# Reading a nanobody interface on a Rap1a immunity protein domain

The target is a Rap1a immunity protein domain-containing protein from Sphingomonadaceae: MTRNWWTALFAAAALAPTGALAQDETPSDMQGLALLTSCRAGESGCGAYLQGIVDMMIAQQSVCNPPRYNRHRLRTAYVRWAEVNTYFHDKHMMAGAERAMSETWPCPSNSPR

The starting binder is a nanobody (VHH): QVQLQESGGGLVQPGGSLRLSCAASGFTFSRYEMYWVRQAPEKGLEWVSTIMAVFGITYYKDSVKGRFTVSRDNAKNTLYLQMNSLKPEDAAQYYCARRYGGGGYIDYRGQGTQVTVSS

The predicted pose of the binder on its target:
């Protein structure tokens, strides 16, 4: 409402952005907090989303020994991680999801000596 | 042996631009989230930017948003930092750093490259 010019910025053709600093808000429904809320509620979208994240990470070999087809374990790991990693709550949900999976199933070459 | 070698620093005037590079070797670069961090004289390490490994999500310290862009070329094992609109406050030794996934801290960094901004 105040800051209304932000919500009126679409294609910017008719209402050009007035500040050079209007560049970086992830919509709330794509933020980490929204994913965490969905996962706490046990919504099927949580497990599906996390499965897609992990599938890509397996293909890129950036996680080791994750459950390939156990969405419950993915959801549990994400919720535990996200409860304490609040910095990611207002970031794109993909960032926290990737980090949660890599921290929960790290590869041995990632370990300090 | 994990090695990270920064380059591209130098002297620029305020408002100028520099592009830093970080050559990585000794590990599978594409699997790691990478940081740029910096250190000014008599100060601790300060986080500047992050690029994540798989989905390429980037984020920045507030004071550099809109001016700095982190990127990576996994085929060349190289991390980049494009720095535009440089300010005297950006002058520092810049390091690229590899994140340890299991603990969330830096496990390797390079020797750094100096960025100096003078009027």
């Amino acid at each position: 409402m105040t800051r209304n010019w932000w919500t009126a910025l679409f294609a910017a053709a008719a209402l050009a952005p007035t500040g050079a600093l209007a560049q970086d808000e992830t919509p709330s429904d794509m933020q980490g907090l929204a994913l965490l809320t969905s996962c706490r509620a046990g919504e099927s979208g949580c497990g599906a989303y996390l499965q897609g994240i992990v599938d890509m990470m397996i293909a890129q070999q950036s996680v080791c020994n994750p459950p390939r087809y156990n969405r419950h374990r993915l959801r549990t790991a994400y919720v535990r991680w996200a409860e304490v990693n609040t910095y990611f709550h207002d970031k794109h949900m993909m960032a926290g999801a990737e980090r949660a999976m890599s921290e929960t199933w790290p590869c041995p070459s990632n370990s300090p000596r | 042996q994990v090695q990270l070698q920064e380059s591209g620093g130098g002297l620029v005037q305020p408002g100028g631009s520099l592009r830093l590079s970080c050559a990585a070797s000794g590990f599978t670069f594409s699997r790691y989230e990478m940081y740029w961090v910096r250190q000014a004289p008599e100060k601790g390490l300060e986080w500047v930017s992050t690029i994540m490994a798989v989905f390429g999500i980037t984020y920045y310290k507030d004071s550099v948003k809109g001016r700095f862009t982190v990127s990576r070329d996994n085929a060349k094992n190289t991390l980049y930092l494009q720095m535009n609109s440089l300010k005297p406050e950006d002058a520092a030794q810049y390091y690229c750093a590899r994140r340890y996934g299991g603990g969330g801290y830096i496990d390797y960094r390079g020797q750094g490259t100096q960025v100096t901004v003078s009027s």

The site is largely helical. The binder's CDR2 loop covers a mostly nonpolar patch including target Ile53, Met56, Met57, Met94 and Ala95, and its backbone hydrogen-bonds to target Glu98. CDR1 meets a target loop at Gln61 and Ser62, while target Arg99 and Glu103 form salt bridges with CDR1 and CDR3, respectively.

Every complex here is modelled, so the outcomes are predictions rather than measurements. Numbering is sequential along each chain, without an antibody scheme. Each mutant changes the best binder so far, called the reference, and replaces it only by ranking better.

## Arg98Leu + Tyr100Ser

Q: In CDR3, Arg98 grazes target Ser109 and Tyr100 has no steady partner. What do leucine and serine do here?

A: The mutant ranks about the same, so the reference stays. In a shifted pose, binder Leu98, Val2 and Phe27 gather around target Pro112, and binder Thr28 forms a backbone hydrogen bond with target Arg113. Extra contacts need not bring an advantage.

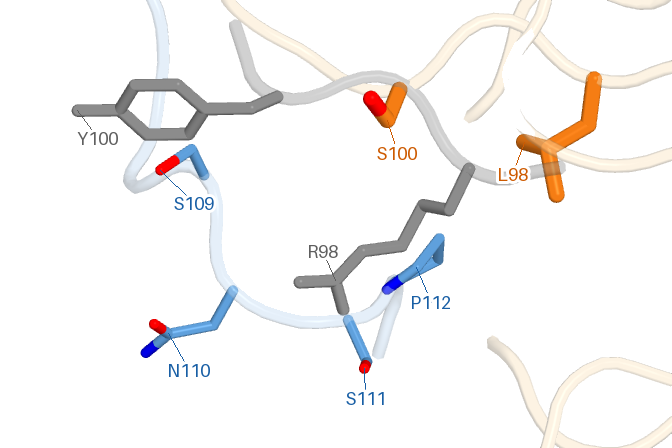
Arg98Leu and Tyr100Ser near target Ser109 to Pro112, with old side chains gray, new ones orange and target residues blue. Each close-up shows one of several predicted models, with close polar atoms joined by dashes; the text follows the consensus of the predictions, so the two can differ.

## Arg31Leu + Val54Ser + Ile57Asp

Q: CDR1's Arg31 hydrogen-bonds to target Gln61. In CDR2, Val54 touches target Met56, Met57, Gln60 and Glu98, and Ile57 covers target Met94 and Ala95. What if polar and nonpolar character are exchanged?

A: This ranks far worse, and no reliable pose emerges. Lost hydrogen bonds and polar groups facing methionines are both plausible causes.

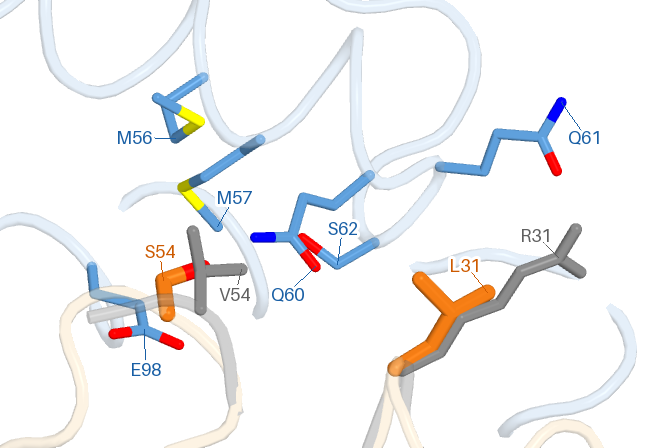
Arg31Leu and Val54Ser laid onto the earlier pose, near target Met56, Met57, Gln61 and Glu98.

## Ser30Arg + Tyr100Lys + Gly104Asp

Q: Ser30 in CDR1 and Tyr100 in CDR3 lack steady contacts, while CDR3's Gly104 brushes target Glu103. How do charged replacements fare?

A: They rank better, and the mutant becomes the reference. Arg30 hydrogen-bonds to target Gln61 and Asp104 forms a salt bridge with target Arg99, although the pose shifts and binder Val54 leaves target Met56. The added polar links probably outweigh that loss.

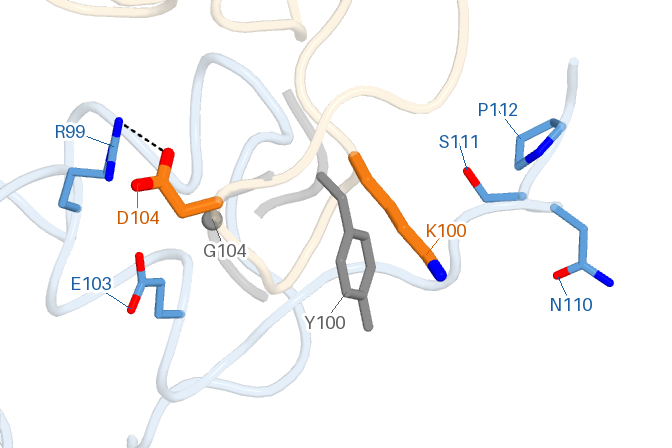
Gly104Asp and Tyr100Lys with target Arg99, Glu103 and Asn110 to Pro112.

## Ala53Lys + Phe55Met

Q: Both CDR2 residues bond to target Glu98 through their backbones, and Phe55 also nestles against target Ile53, Met56 and Met94. What follows from lysine and methionine?

A: The ranking is far worse, with no dependable placement of the binder. Lysine may crowd the loop, and flexible methionine may fill the patch less well than a ring.

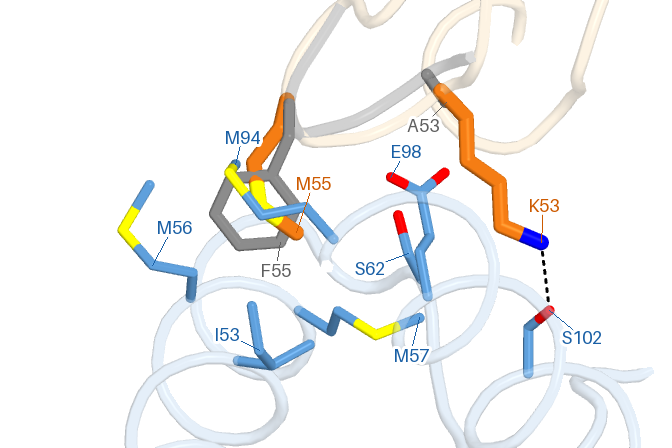
Ala53Lys and Phe55Met among target Ile53, Met56, Met94 and Glu98.

## Arg30Asn + Val54Ile + Lys100Tyr

Q: Binder Arg30 bonds to target Gln61, binder Val54 lies against target Met57, Gln60 and Glu98, and binder Lys100 has no steady partner. How does changing all three loops turn out?

A: It ranks worse. Asn30 only grazes target Gln60, Ile54 trades target Met57 for Ser62, and Tyr100 skims target Cys107 to Ser109. Binder Arg31 gains a hydrogen bond to target Gln61, but binder Phe55 loses its backbone bond to target Glu98, perhaps because the larger isoleucine displaces CDR2.

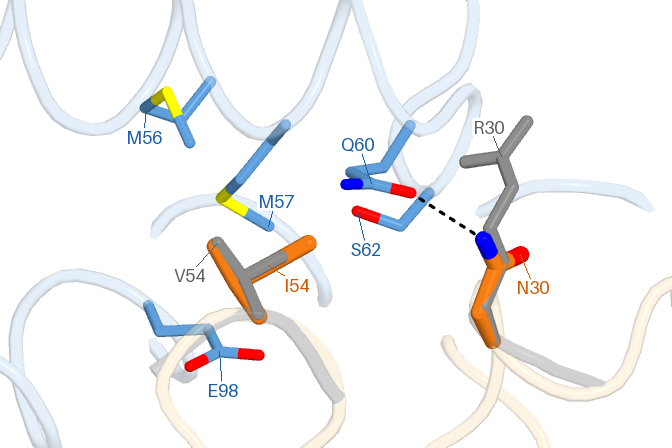
Val54Ile and Arg30Asn near target Met57, Gln60, Ser62 and Glu98, with the old binder laid onto the new pose.

## Tyr32Ser + Glu33Asp + Met52Lys

Q: In CDR1, Tyr32 brushes target Ser109 and Glu33 pairs with target Arg99. CDR2's Met52 rests on target Ala95, Glu98 and Arg99. What happens when all three change?

A: The mutant ranks far worse and lacks a trustworthy pose. The shorter aspartate may not reach target Arg99, and lysine could bring a repelling charge beside it.

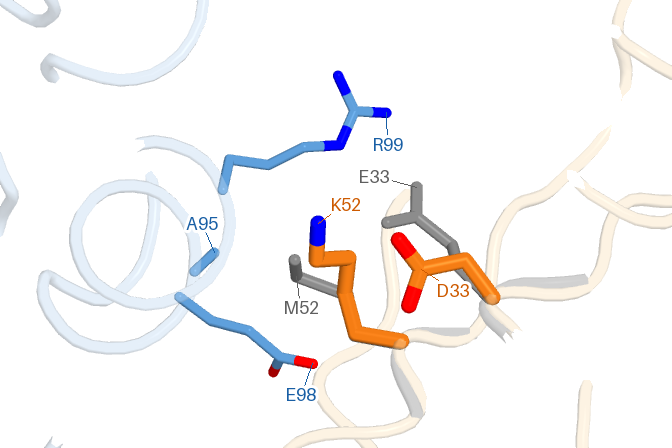
Met52Lys and Glu33Asp laid onto the earlier pose, beside target Ala95, Glu98 and Arg99.

## Met52Phe + Ala53Pro

Q: Binder Met52 lies along target Ala95, Glu98 and Arg99, and binder Ala53 offers a backbone hydrogen bond to that glutamate. What comes of placing two rings in CDR2?

A: The pair ranks better and is carried forward. Phe52 now covers target Phe88, Ala95 and Glu98, while Pro53 leans on target Glu98 without the hydrogen bond. As the pose shifts, binder Arg30, Arg31 and Lys65 reach target Arg113, Cys107 and Asp24, respectively, and Arg31 loses its packing against target Gln61. Aromatic contact and a stiffer loop could both contribute.

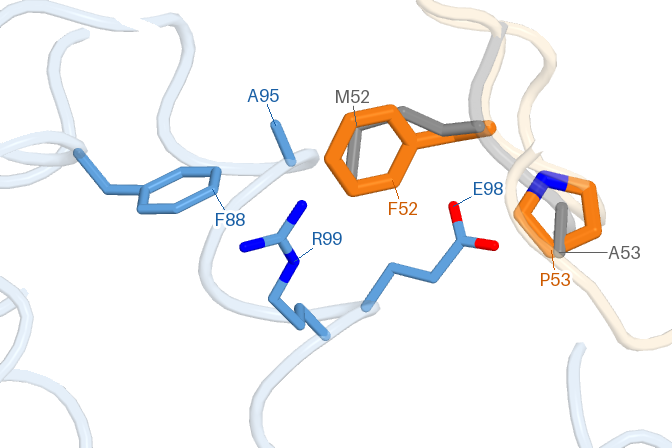
Met52Phe and Ala53Pro near target Phe88, Ala95, Glu98 and Arg99, with the old binder laid onto the new pose.

## Thr58Ser + Gly101Pro

Q: CDR2's Thr58 makes no lasting contact, and CDR3's Gly101 just reaches target Glu103. What is the effect of serine and proline?

A: A better ranking makes this the new reference. The pose shifts, but neither new residue steadily touches the target, so contacts do not explain the gain. Proline may restrict CDR3 to a useful shape.

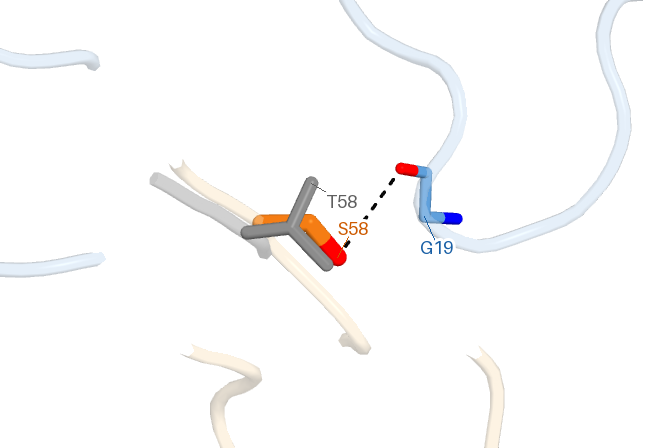
Thr58Ser with target Gly19.

## Phe52Leu + Pro53Ala

Q: Binder Phe52 covers target Phe88, Ala95 and Glu98, and binder Pro53 also touches that glutamate. How do leucine and the original alanine compare?

A: They rank far worse. In the shifted pose, Ala53 regains its backbone bond to target Glu98, while Leu52 keeps target Ala95 and Glu98 but misses Phe88. The restored bond apparently cannot make up for lost ring packing, lost rigidity or both.

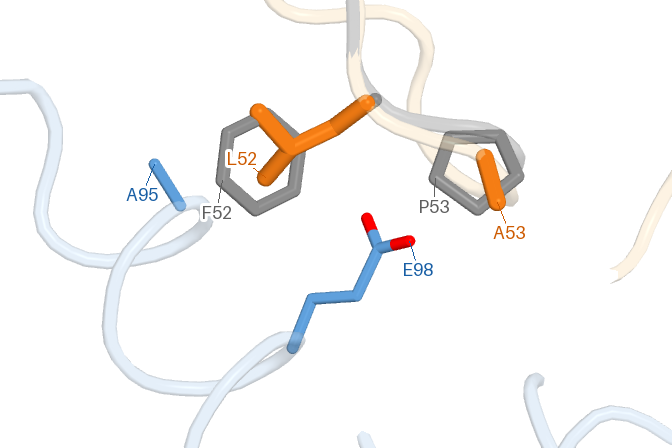
Phe52Leu and Pro53Ala beside target Ala95 and Glu98, with the old binder laid onto the new pose.

## Tyr32Leu + Ser58Arg

Q: Binder Tyr32 lightly touches target Ser109, and binder Ser58 has no regular partner. Where do leucine and arginine leave the design?

A: It ranks far worse. Neither new residue holds a target contact, and binder Arg30 actually gains contacts with target Gln61 as the pose moves. The contacts leave this unexplained, though Tyr32 might support the shape of CDR1.

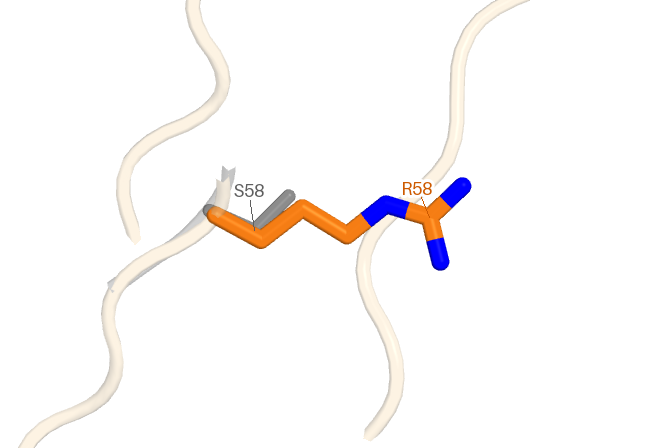
Ser58Arg, with the old binder laid onto the new pose and no target residue close enough to draw.

## Phe52Leu + Phe55Leu + Ser58Arg

Q: In CDR2, Phe52 meets target Phe88, Ala95 and Glu98, Phe55 meets target Ile53, Met56, Met94 and Glu98, and Ser58 has no steady contact. What do two leucines and an arginine yield?

A: The result ranks far worse, without a reliable pose. Removing both rings probably leaves the nonpolar surface poorly covered, although Arg58 may share the blame.

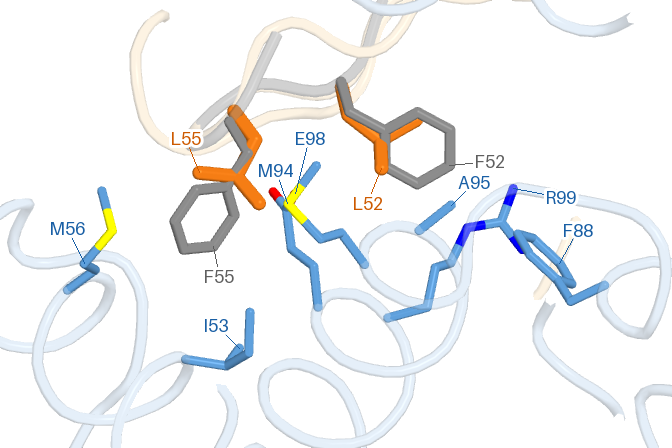
Phe52Leu and Phe55Leu among target Ile53, Met56, Phe88, Met94 and Ala95.

## Glu33Tyr + Tyr59Asn

Q: Binder Glu33 forms a salt bridge with target Arg99, and CDR2's Tyr59 now rests on target Lys91 and Ala95. What if the first gains a ring and the second loses one?

A: This mutant ranks far worse and cannot be placed with confidence. Losing the charge pair, the ring's packing or both could account for it.

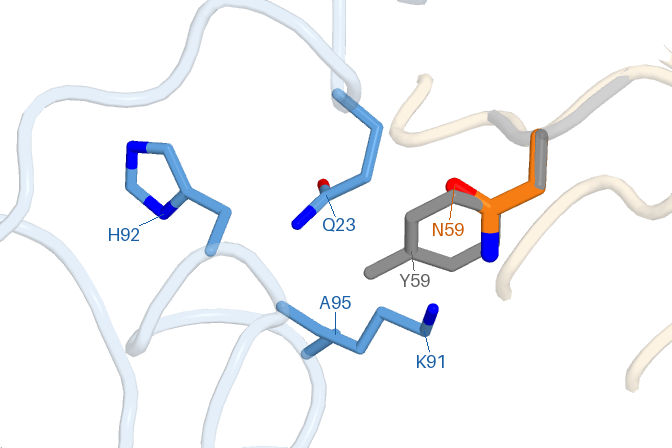
Tyr59Asn laid onto the earlier pose, near target Lys91, His92 and Ala95.

## Arg30Tyr + Gly103Asp

Q: Binder Arg30 hydrogen-bonds to target Gln61 and the backbones of target Gln60 and Arg113. CDR3's Gly103 grazes target Arg99. How do tyrosine and aspartate perform?

A: Together they rank worse. The pose shifts, Tyr30 merely lies against target Gln61, and Asp103 finds no stable partner. The likely cost is arginine's ability to donate several hydrogen bonds at once.

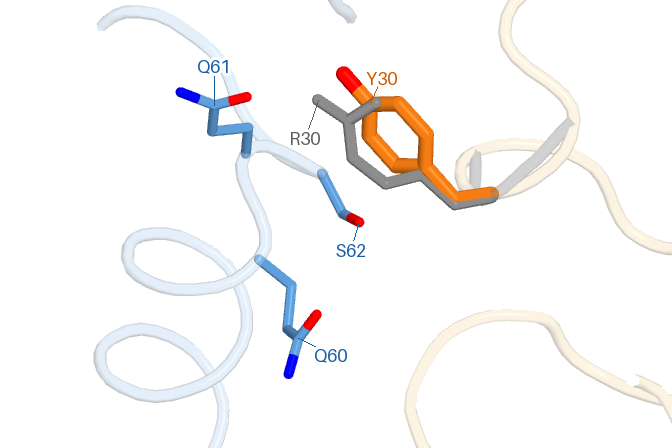
Arg30Tyr beside target Gln60, Gln61 and Ser62, with the old binder laid onto the new pose.

## Glu33Trp + Gly56Thr

Q: Binder Glu33 pairs with target Arg99, while CDR2's Gly56 has no steady contact. What do larger residues bring?

A: They bring a far worse ranking and no convincing pose. Every mutant that replaces Glu33 has fared this way, which suggests its salt bridge matters, though it never changes alone. Threonine could also strain the CDR2 turn.

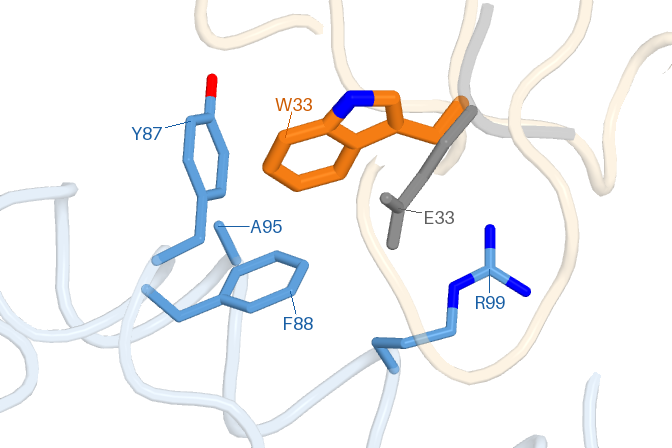
Glu33Trp with target Tyr87, Phe88, Ala95 and Arg99.

## Phe55Leu + Asp104Glu

Q: Binder Phe55 sits against target Ile53, Met56, Met94 and Glu98, and binder Asp104 pairs with target Arg99. What happens when each keeps its broad chemistry but changes size?

A: The design ranks far worse. Glu104 preserves the salt bridge and touches target Phe10. Leu55 keeps its backbone bond but stops packing against target Ile53 and Glu98, and in the shifted pose binder Ile57 leaves target Ala95. Thinner nonpolar packing seems the likelier cause.

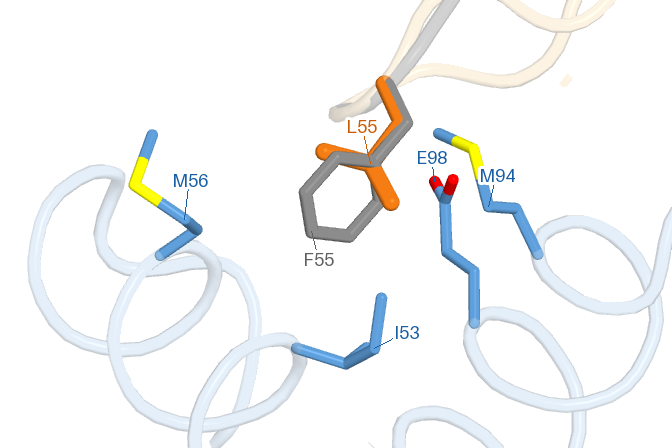
Phe55Leu among target Ile53, Met56, Met94 and Glu98, with the old binder laid onto the new pose.

## Ser58Thr + Lys100Arg + Asp104Asn

Q: Binder Ser58 and Lys100 lack steady partners, whereas binder Asp104 makes a salt bridge with target Arg99. How do close relatives of each fare?

A: The ranking is about level, and the reference stands. The pose shifts, Thr58 and Arg100 still lack steady contacts, and Asn104 hydrogen-bonds to target Arg99. A neutral polar group may therefore be enough at binder position 104.

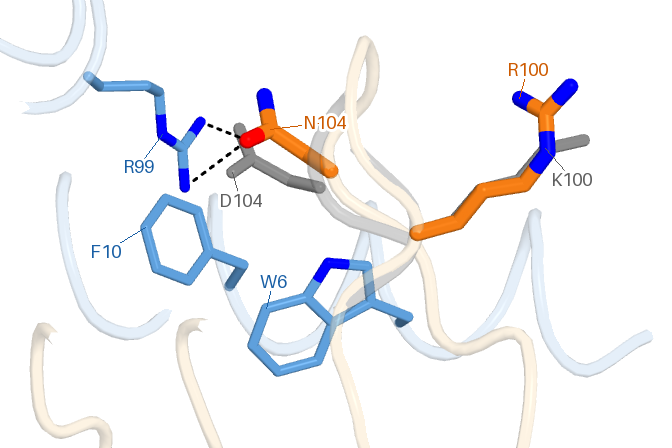
Asp104Asn and Lys100Arg with target Trp6, Phe10 and Arg99, the old binder laid onto the new pose.

## Pro53Ser + Ile57Ser

Q: In CDR2, Pro53 touches target Glu98, and Ile57 covers target Met94 and Ala95. What does serine at both positions do?

A: It ranks far worse, leaving the pose uncertain. Small, polar serines plausibly loosen the loop and uncover nonpolar target surface.

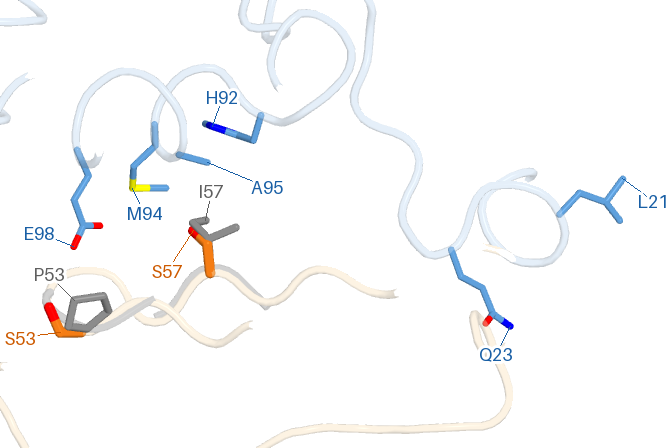
Pro53Ser and Ile57Ser near target His92, Met94, Ala95 and Glu98.

## Phe52Tyr + Tyr59Phe

Q: Binder Phe52 contacts target Phe88, Ala95 and Glu98, and binder Tyr59 contacts target Lys91 and Ala95. What if a hydroxyl moves from one ring to the other?

A: The mutant ranks far worse. Both rings keep their partners, so the contacts offer no explanation. Burying a hydroxyl at binder position 52 might be costly, or the one on Tyr59 might be useful.

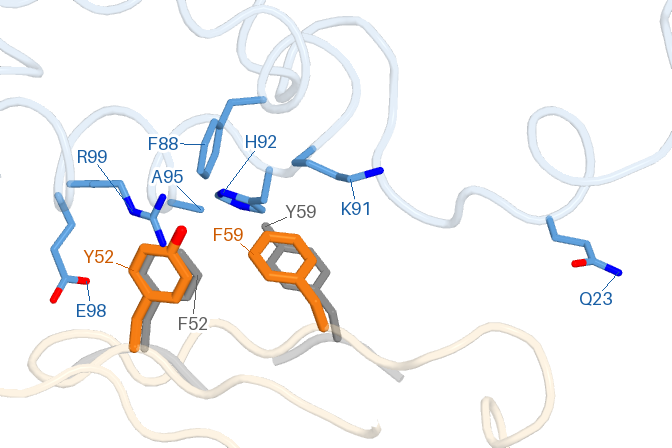
Phe52Tyr and Tyr59Phe with target Phe88, Lys91, Ala95 and Glu98.

## The final design and what this target wants

The best design carries Ser30Arg + Met52Phe + Ala53Pro + Thr58Ser + Tyr100Lys + Gly101Pro + Gly104Asp. It ranks far better than the start, and its predicted interface is confident.

Its sequence is: QVQLQESGGGLVQPGGSLRLSCAASGFTFRRYEMYWVRQAPEKGLEWVSTIFPVFGISYYKDSVKGRFTVSRDNAKNTLYLQMNSLKPEDAAQYYCARRKPGGDYIDYRGQGTQVTVSS

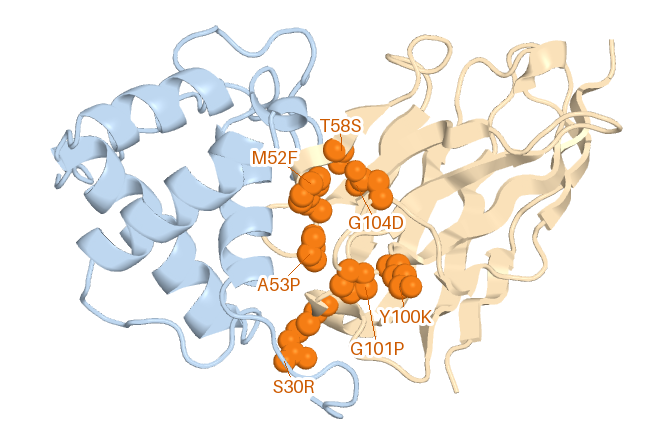
The final complex, with the target pale blue, the binder pale orange and side chains that differ from the start as orange spheres.

Because changes always come in groups, preferences at single positions are inferences. The predictions favor a firm, nonpolar CDR2, with Phe52 against target Phe88 and Phe55 against target Ile53, Met56 and Met94. Binder Pro53, Val54, Ile57 and Tyr59 complete the packing, and the backbones of Val54 and Phe55 hydrogen-bond to target Glu98.

Around this core, they favor polar partners. Binder Arg30 and Arg31 hydrogen-bond around target Gln61 and the target's tail. Binder Glu33 and an aspartate, or perhaps asparagine, at position 104 face target Arg99, while the binder's own Arg99 pairs with target Glu103. Binder Tyr32 and Pro101 seem worth keeping despite little direct contact.

The predictions argue against shrinking either CDR2 phenylalanine, putting polar or charged side chains at binder positions 52, 53, 54 or 57, placing arginine at position 58, and replacing binder Arg30 or Glu33.